Worked Problems in Binder Design: Substitutions Against an HPt Domain-Containing Protein

The target is an HPt domain-containing protein from Bacteroidota.

Target sequence: MEQPNLNYIKELSGGDAGFEKKLIGVVQTELPQEIAEYEGNMNDSAFAKAAENVHKIKHKLGIVGLEKGYELAIAYEDELKEGKSTLKEEFDSILTAVIHFIKDL

Starting binder, the first incumbent: MTRNDYLEEIIDLIHEVDLTNAKKMKKVLKKARKLLRKAIKKGGFRETLRRVERRLAETQREHKDSDNYTDFLEPFIYLHYEVMKVLRN

Structure prediction before any mutation:
């Protein structure tokens, strides 16, 4: 099973501890807010707006090493634009794992 | 254009990006993403793609203290991630 990790962030930072901390901090600050907005839009059945949220969230999934989660989010974003939400349960599971991961950083 | 020509054009665009002008920067990076898709479709040279990766990473590190992260830094990170996905294969 794919798990969140810091491998990409460390590689991008190239040994610059200050930059690594900044990138981690941006994810810790922005991702919970983006998820809360996503959840609100899904509760309102505002699928087009939820797709915009998923667009931003998917890049953070990639940044924290979830390559399969990134590909799932691409498909999920596309289906939300079509008014479908068949991947919702799987996507929400990924969000739960990522939120838990970034709290322990 | 050859495969390598697309990648060299991306490097030129990154060198030309105006980091003080978010609108121009986003436009340049949108063009760079389109060129990357063309290079991937035609198959590019891995060494030139590594130069693109290094330039993107250097640009991001040079501006690590930017207050405008979303406007300047984040678009570079997204493009860099896409380049890294290609390089891993």
């Amino acid at each position: 099973m794919e798990q969140p990790n810091l491998n990409y962030i460390k590689e991008l930072s190239g040994g610059d501890a200050g930059f690594e901390k900044k990138l981690i901090g941006v994810v810790q600050t922005e991702l919970p807010q983006e998820i809360a907005e996503y959840e609100g839009n899904m509760n309102d059945s505002a699928f087009a707006k939820a797709a915009e949220n998923v667009h931003k969230i998917k890049h953070k999934l990639g940044i924290v090493g979830l390559e399969k989660g990134y590909e799932l989010a691409i498909a999920y974003e596309d289906e939300l634009k079509e008014g479908k939400s068949t991947l919702k349960e799987e996507f929400d599971s990924i969000l739960t794992a990522v939120i838990h991961f970034i709290k322990d950083l | 254009m050859t495969r390598n020509d697309y990648l060299e054009e991306i490097i030129d665009l990154i060198h030309e990006v105006d980091l003080t002008n978010a609108k121009k920067m986003k436009k340049v990076l949108k063009k760079a993403r389109k060129l990357l898709r063309k290079a991937i479709k035609k198959g590019g040279f891995r060494e030139t793609l590594r130069r693109v990766e290094r330039r993107l990473a250097e640009t991001q590190r040079e501006h690590k203290d930017s207050d405008n992260y979303t406007d300047f830094l984040e678009p570079f990170i997204y493009l860099h991630y896409e380049v890294m996905k290609v390089l891993r294969n």

Every structure and every outcome below is computed; none has been measured in an assay.

1. Does V17Q/A57S/N68D/R88N hurt the binder's binding? Prediction: yes, it hurts binding, and the incumbent stays. Binder Val17 and Asn68 sit in loops without steady target contact, and Ala57 on helix 3 only grazes target Leu12. Arg88 on helix 4 forms a salt bridge with target Glu67, which neutral Asn cannot replace; that may contribute. The candidate's modelled pose is too uncertain to read new contacts, so the four effects stay tangled.

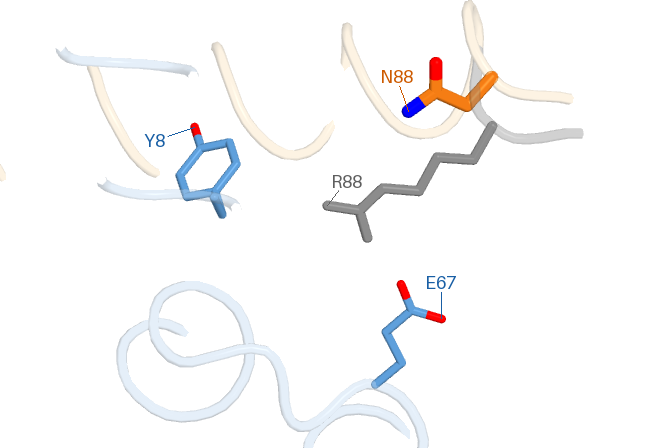
R88N, with the old side chain in gray, the new one in orange and target residues Tyr8 and Glu67 in blue. Throughout, dashed lines are the polar contacts of just the one model drawn; the discussion ignores those that don't recur across predictions.

2. I would be grateful to learn whether the Q60M variant is expected to keep, gain or lose binding to the target. Prediction: likely to gain binding, so Q60M joins the incumbent. Residue 60, on binder helix 3, lies against target Leu12 and Phe19 both before and after. Met is nonpolar where Gln is polar, which probably suits these two greasy neighbors better. Binder Leu73 also gains contact with target Leu23.

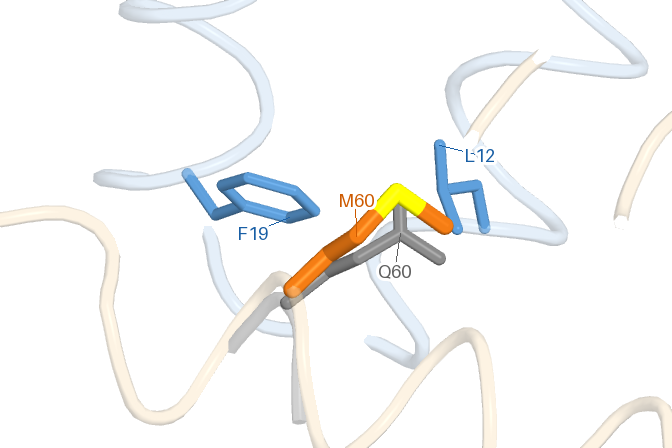
Q60M beside target residues Leu12 and Phe19.

3. How would I77L change the binder's engagement with the target? Prediction: it leaves engagement essentially unchanged, and the incumbent is kept. On helix 4, Ile77 touches target Leu12 and Ile63. Leu77 keeps Ile63, trades Leu12 for Tyr8 and Leu23, and gains a hydrogen bond from its backbone to Tyr8. Elsewhere, binder Glu82 loses a hydrogen bond to target Tyr70. Ile and Leu are similar in size and equally nonpolar, which plausibly explains the small effect.

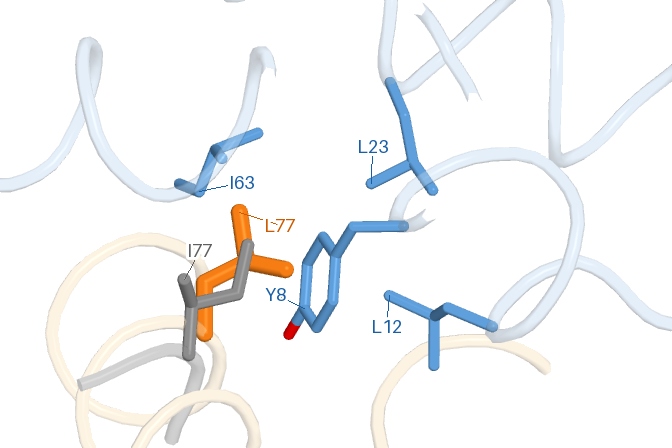
I77L with target residues Tyr8, Leu12, Leu23 and Ile63.

4. Is the Y78R variant going to bind the target worse? Prediction: no, about equally, so the incumbent does not change. Tyr78, on helix 4, rests against target His59. Arg78 still does, and adds a hydrogen bond to it, while binder Glu82 again loses its bond to target Tyr70. One polar contact gained for one lost may be why the balance holds.

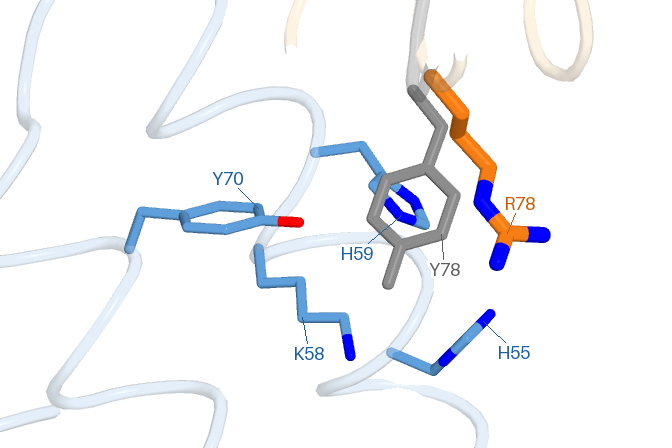
Y78R with target residues His55, Lys58, His59 and Tyr70.

5. Would K64Q/E74D/I77L/Y78E hurt how this binder sticks to the target? Prediction: no, it should help, and all four substitutions carry forward. In the loop before helix 4, Lys64 gives up its salt bridge with target Asp16; Gln64 still touches Phe19 and keeps its backbone hydrogen bond to Lys22. On helix 4, Asp74 forms a salt bridge with target Lys60, though it lies near acidic Glu30 and Glu34. Leu77 retains Ile63 but not Leu12, and Glu78 hydrogen-bonds to His59. The new charge pair with Lys60 may help, but the gain belongs to the group.

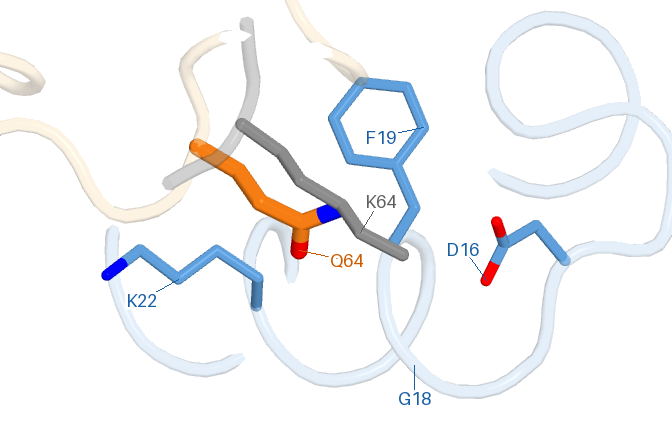
K64Q with target residues Asp16, Gly18, Phe19 and Lys22.

6. Does M60A/Q64F/L73D/L77W hurt the binder's binding? Prediction: yes, severely, and the incumbent stands. Met60 covers target Leu12 and Phe19; Ala60 only brushes Leu12. Phe64 reaches Phe19, Lys22 and Val26 but loses the backbone bond to Lys22. On helix 4, Leu73 leaves Val26 and, as Asp, hydrogen-bonds to His55 and His59, while Trp77 spreads over Leu12, His59 and Ile63. The whole pose shifts. Lost nonpolar cover at 60 and 73 is a plausible cause, though no single change is isolated.

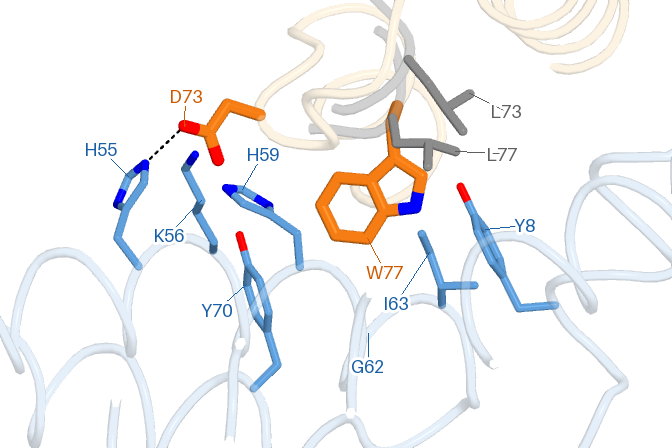
L77W and L73D with target residues Tyr8, His55, Lys56, His59, Gly62, Ile63 and Tyr70.

7. I would be grateful to learn whether the Y81F variant is expected to keep, gain or lose binding to the target. Prediction: likely to keep it; the incumbent stays in place. Tyr81, on helix 4, lies against target Tyr8, Gly62 and Tyr70. Phe81 holds all three and adds His59. The two side chains differ only by a hydroxyl, which makes no listed hydrogen bond to the target, so its removal probably costs little.

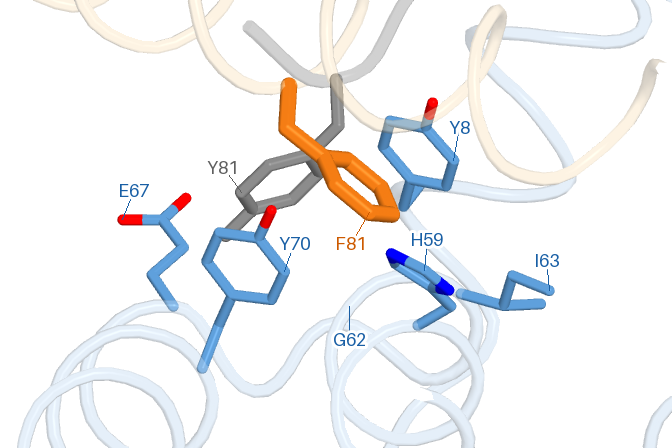
Y81F with target residues Tyr8, His59, Gly62, Ile63, Glu67 and Tyr70.

8. How would A57V/M60F/L77F/K85T change the binder's engagement with the target? Prediction: it weakens engagement greatly, and the incumbent remains. In the incumbent, Ala57 skims target Leu12 and Phe19, Met60 covers the same pair, Leu77 meets Ile63, and Lys85 on helix 4 pairs with Glu71. Thr cannot supply that positive charge, and three larger side chains may crowd the surface. With no trustworthy pose for the candidate, the blame cannot be divided.

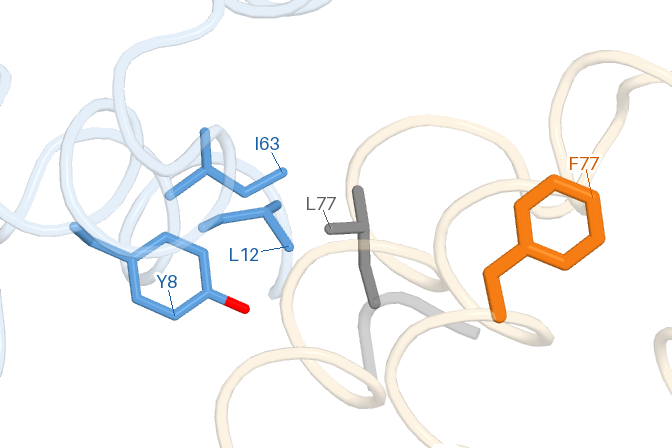
L77F, with the variant laid onto the earlier design's pose, and target residues Tyr8, Leu12 and Ile63.

9. Is the T70R/L73V/L77R/R88L variant going to bind the target worse? Prediction: yes, much worse, and the incumbent is retained. All four positions are on helix 4. Thr70 lightly touches target Glu30, Leu73 lies on Val26, Leu77 on Ile63, and Arg88 pairs with Glu67. Charged Arg at 77 is a poor match for nonpolar Ile63, and Leu88 cannot form the salt bridge. These are likely contributors only, since the new pose is unreliable.

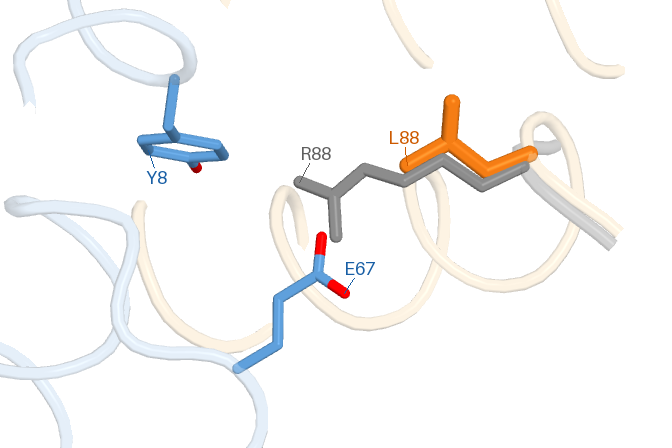
R88L, with the variant laid onto the earlier design's pose, and target residues Tyr8 and Glu67.

10. Would M84Y hurt how this binder sticks to the target? Prediction: no, likely no real effect, so the incumbent holds. Near the end of helix 4, both Met84 and Tyr84 rest against target Tyr8 and Glu11. Around them, binder Arg50 and Arg54 lose polar contacts with Glu11, while Arg61 and Gln64 gain hydrogen bonds, to the backbone of Leu12 and to Asp16. Those exchanges may cancel.

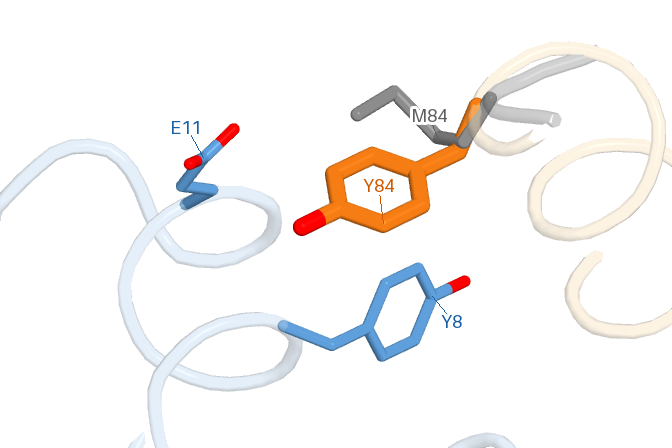
M84Y with target residues Tyr8 and Glu11.

11. Does Y69D/L77V/H80M/Y81N hurt the binder's binding? Prediction: yes, by a wide margin, and the incumbent persists. Helix 4 again carries every change. Tyr69 lies against target Lys22, Leu77 against Ile63, and Tyr81 against Tyr8, Gly62 and Tyr70; His80 hydrogen-bonds to Tyr8. Met80 cannot make that side-chain bond, and small, polar Asn81 probably covers less nonpolar surface. No dependable pose emerges to separate the effects.

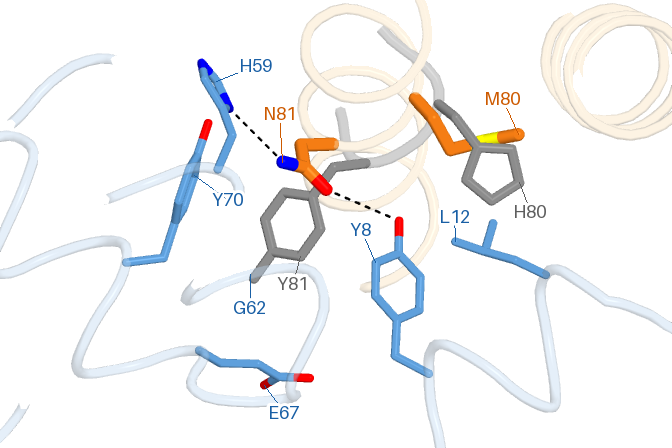
Y81N and H80M with target residues Tyr8, Leu12, His59, Gly62, Glu67 and Tyr70.

12. I would be grateful to learn whether the A57P variant is expected to keep, gain or lose binding to the target. Prediction: likely to lose binding; the incumbent survives. Pro57 touches target Leu12 more fully than Ala57 does, yet binder Arg50 loses its salt bridge with Glu11, Arg54 its hydrogen bond to that residue's backbone, and Tyr69 its contact with Lys22. Proline fits poorly inside a helix, so a disturbed helix 3 is a reasonable inference.

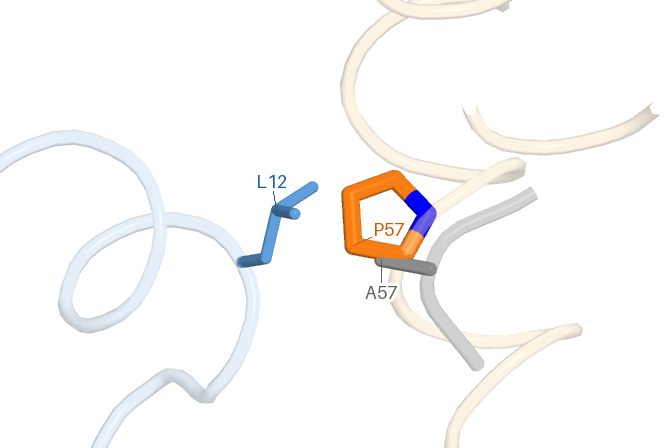
A57P with target residue Leu12.

13. How would H15N/R37K/T70S/Y81I change the binder's engagement with the target? Prediction: it strengthens engagement, and the candidate becomes the incumbent. Residues 15 and 37, on helices 1 and 2, have no steady target contact before or after. Ser70 gains a hydrogen bond to target Glu30. Ile81 keeps Tyr8 and Tyr70, loses Gly62, adds His59 and Ile63, and bonds to Tyr8 through its backbone. Nonpolar Ile suits Ile63, which may help, but the four changes are not separated.

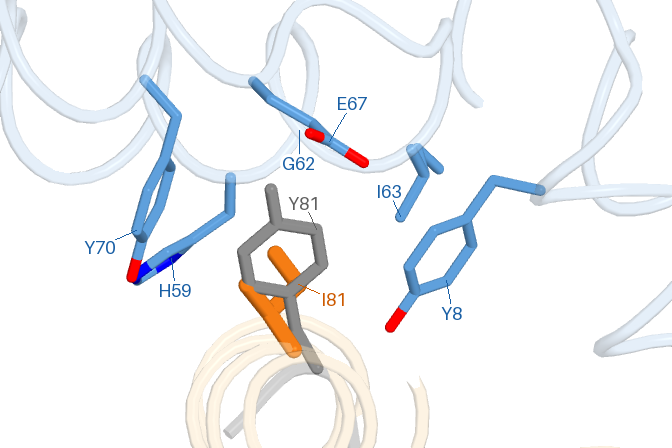
Y81I with target residues Tyr8, His59, Gly62, Ile63, Glu67 and Tyr70.

14. Is the R61Y/E78P/E82M/R88Y variant going to bind the target worse? Prediction: yes, far worse, leaving the incumbent in force. Tyr61, on helix 3, still meets target Asp16 and Phe19, and residue 82 has no steady contact either way. On helix 4, Pro78 merely skims His59, and Tyr88 loses Arg88's salt bridges with Glu11 and Glu67. Missing positive charge and a helix-breaking proline are both plausible causes.

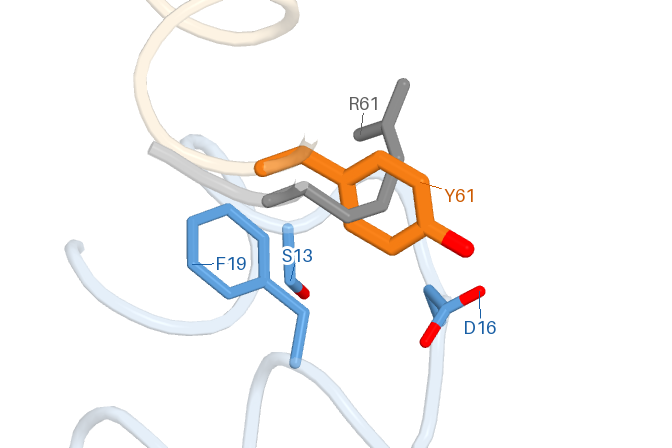
R61Y with target residues Ser13, Asp16 and Phe19.

15. Would T2S/F45G/Q64R/R88N hurt how this binder sticks to the target? Prediction: no, likely no real effect, and the incumbent carries on. Residues 2 and 45 are in loops away from the target. Arg64 keeps Gln64's contacts with Phe19 and Lys22 and adds a salt bridge with Asp16, while Asn88 gives up those with Glu11 and Glu67. A charge pair gained at one end may offset those lost at the other.

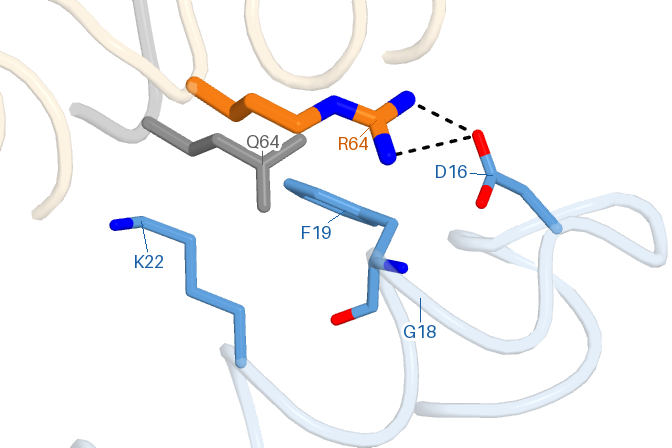
Q64R with target residues Asp16, Gly18, Phe19 and Lys22.

16. Does I40A hurt the binder's binding? Prediction: no, it helps, and by a large step, so I40A enters the incumbent. Residue 40 is on helix 2 and has no steady target contact as Ile or as Ala. The contacts therefore do not explain the gain.

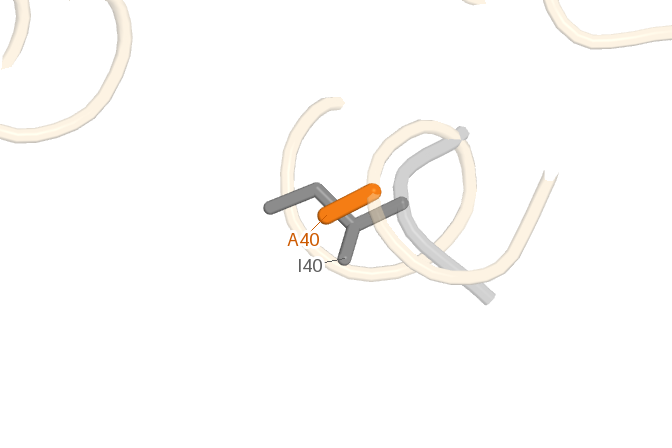
I40A, with no target residue close enough to be drawn.

17. I would be grateful to learn whether the N89Q variant is expected to keep, gain or lose binding to the target. Prediction: likely to lose binding, so the incumbent is unchanged. Residue 89 is the binder's last, beyond helix 4, and neither Asn nor the slightly longer Gln holds a steady target contact. Nothing at the interface accounts for the loss.

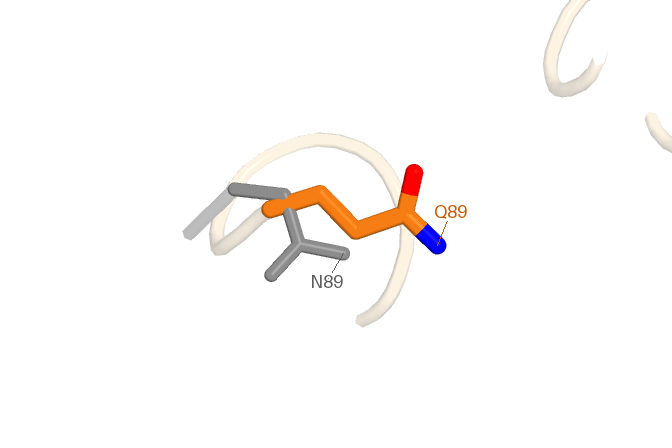
N89Q, with no target residue close enough to be drawn.

18. How would R61D/D74Y/L77I/I81N change the binder's engagement with the target? Prediction: it weakens engagement greatly, and the incumbent is not replaced. Arg61 lies against target Asp16 and Phe19, Asp74 hydrogen-bonds to His59, Leu77 meets Ile63, and Ile81 touches Tyr8, His59, Ile63 and Tyr70. Asp61 would put a negative charge near Asp16, a likely penalty. The pose is again unreliable, so the shares remain unknown.

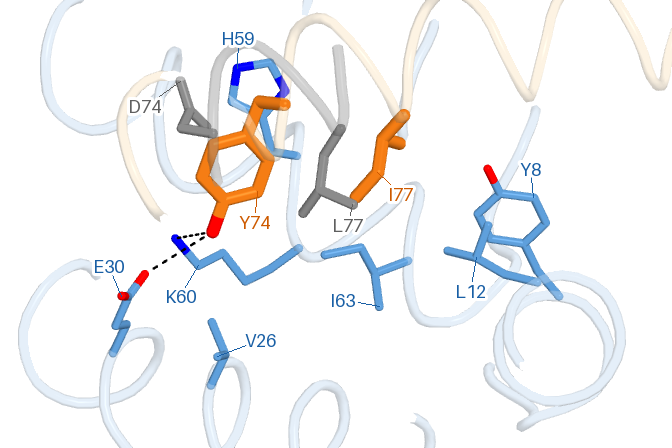
D74Y and L77I with target residues Tyr8, Leu12, Val26, Glu30, His59, Lys60 and Ile63.

19. Is the D5E variant going to bind the target worse? Prediction: yes, far worse, and the incumbent stays. Residue 5, on helix 1, has no steady target contact, and Glu keeps Asp's charge with a slightly longer side chain. The modelled pose nevertheless differs, for reasons the contacts do not show.

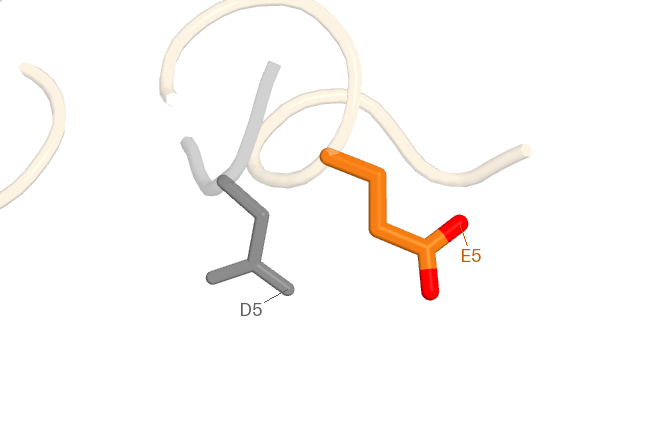
D5E, with the old binder laid onto the new pose and no target residue close enough to be drawn.

The best design overall is the incumbent from problem 16, predicted to bind far better than the start: MTRNDYLEEIIDLINEVDLTNAKKMKKVLKKARKLLKKAAKKGGFRETLRRVERRLAETMREHQDSDNYSDFLDPFLELHIEVMKVLRN

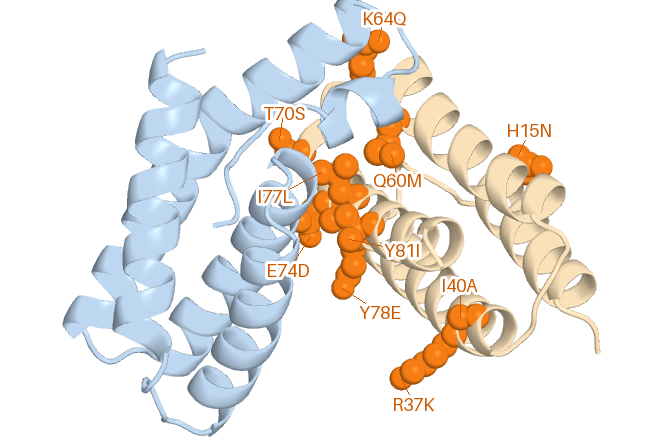
The whole final complex, with the target in pale blue, the binder in pale orange and the side chains that differ from the start as orange spheres.

What does this target want from a binder? The predictions favor a nonpolar strip on helices 3 and 4. Met60 covers target Leu12 and Phe19, and is the one improvement at the interface isolated by a single substitution. Leu73 faces Leu23 and Val26, and Leu77 faces Ile63, where Ile does about as well. Position 81 accepts Tyr or Phe equally and Ile within an improved group; Asn appears there only in groups that fare far worse.

Around the strip, the predictions favor polar partners: Arg50 for Glu11, Lys85 for Glu71, His80 for Tyr8, and Asp74 and Glu78 near His59. Arg88 pairs with Glu67, but its loss is tolerated in one group, so it is not shown to be essential. Position 64 is flexible, with Lys, Gln and Arg all appearing in competitive designs.

The predictions advise against proline at 57, and give grouped, less certain warnings against Asp at 61 or 73 and Arg at 77. Residues 5, 40 and 89 matter in the predictions without touching the target, so positions away from the interface deserve testing one at a time.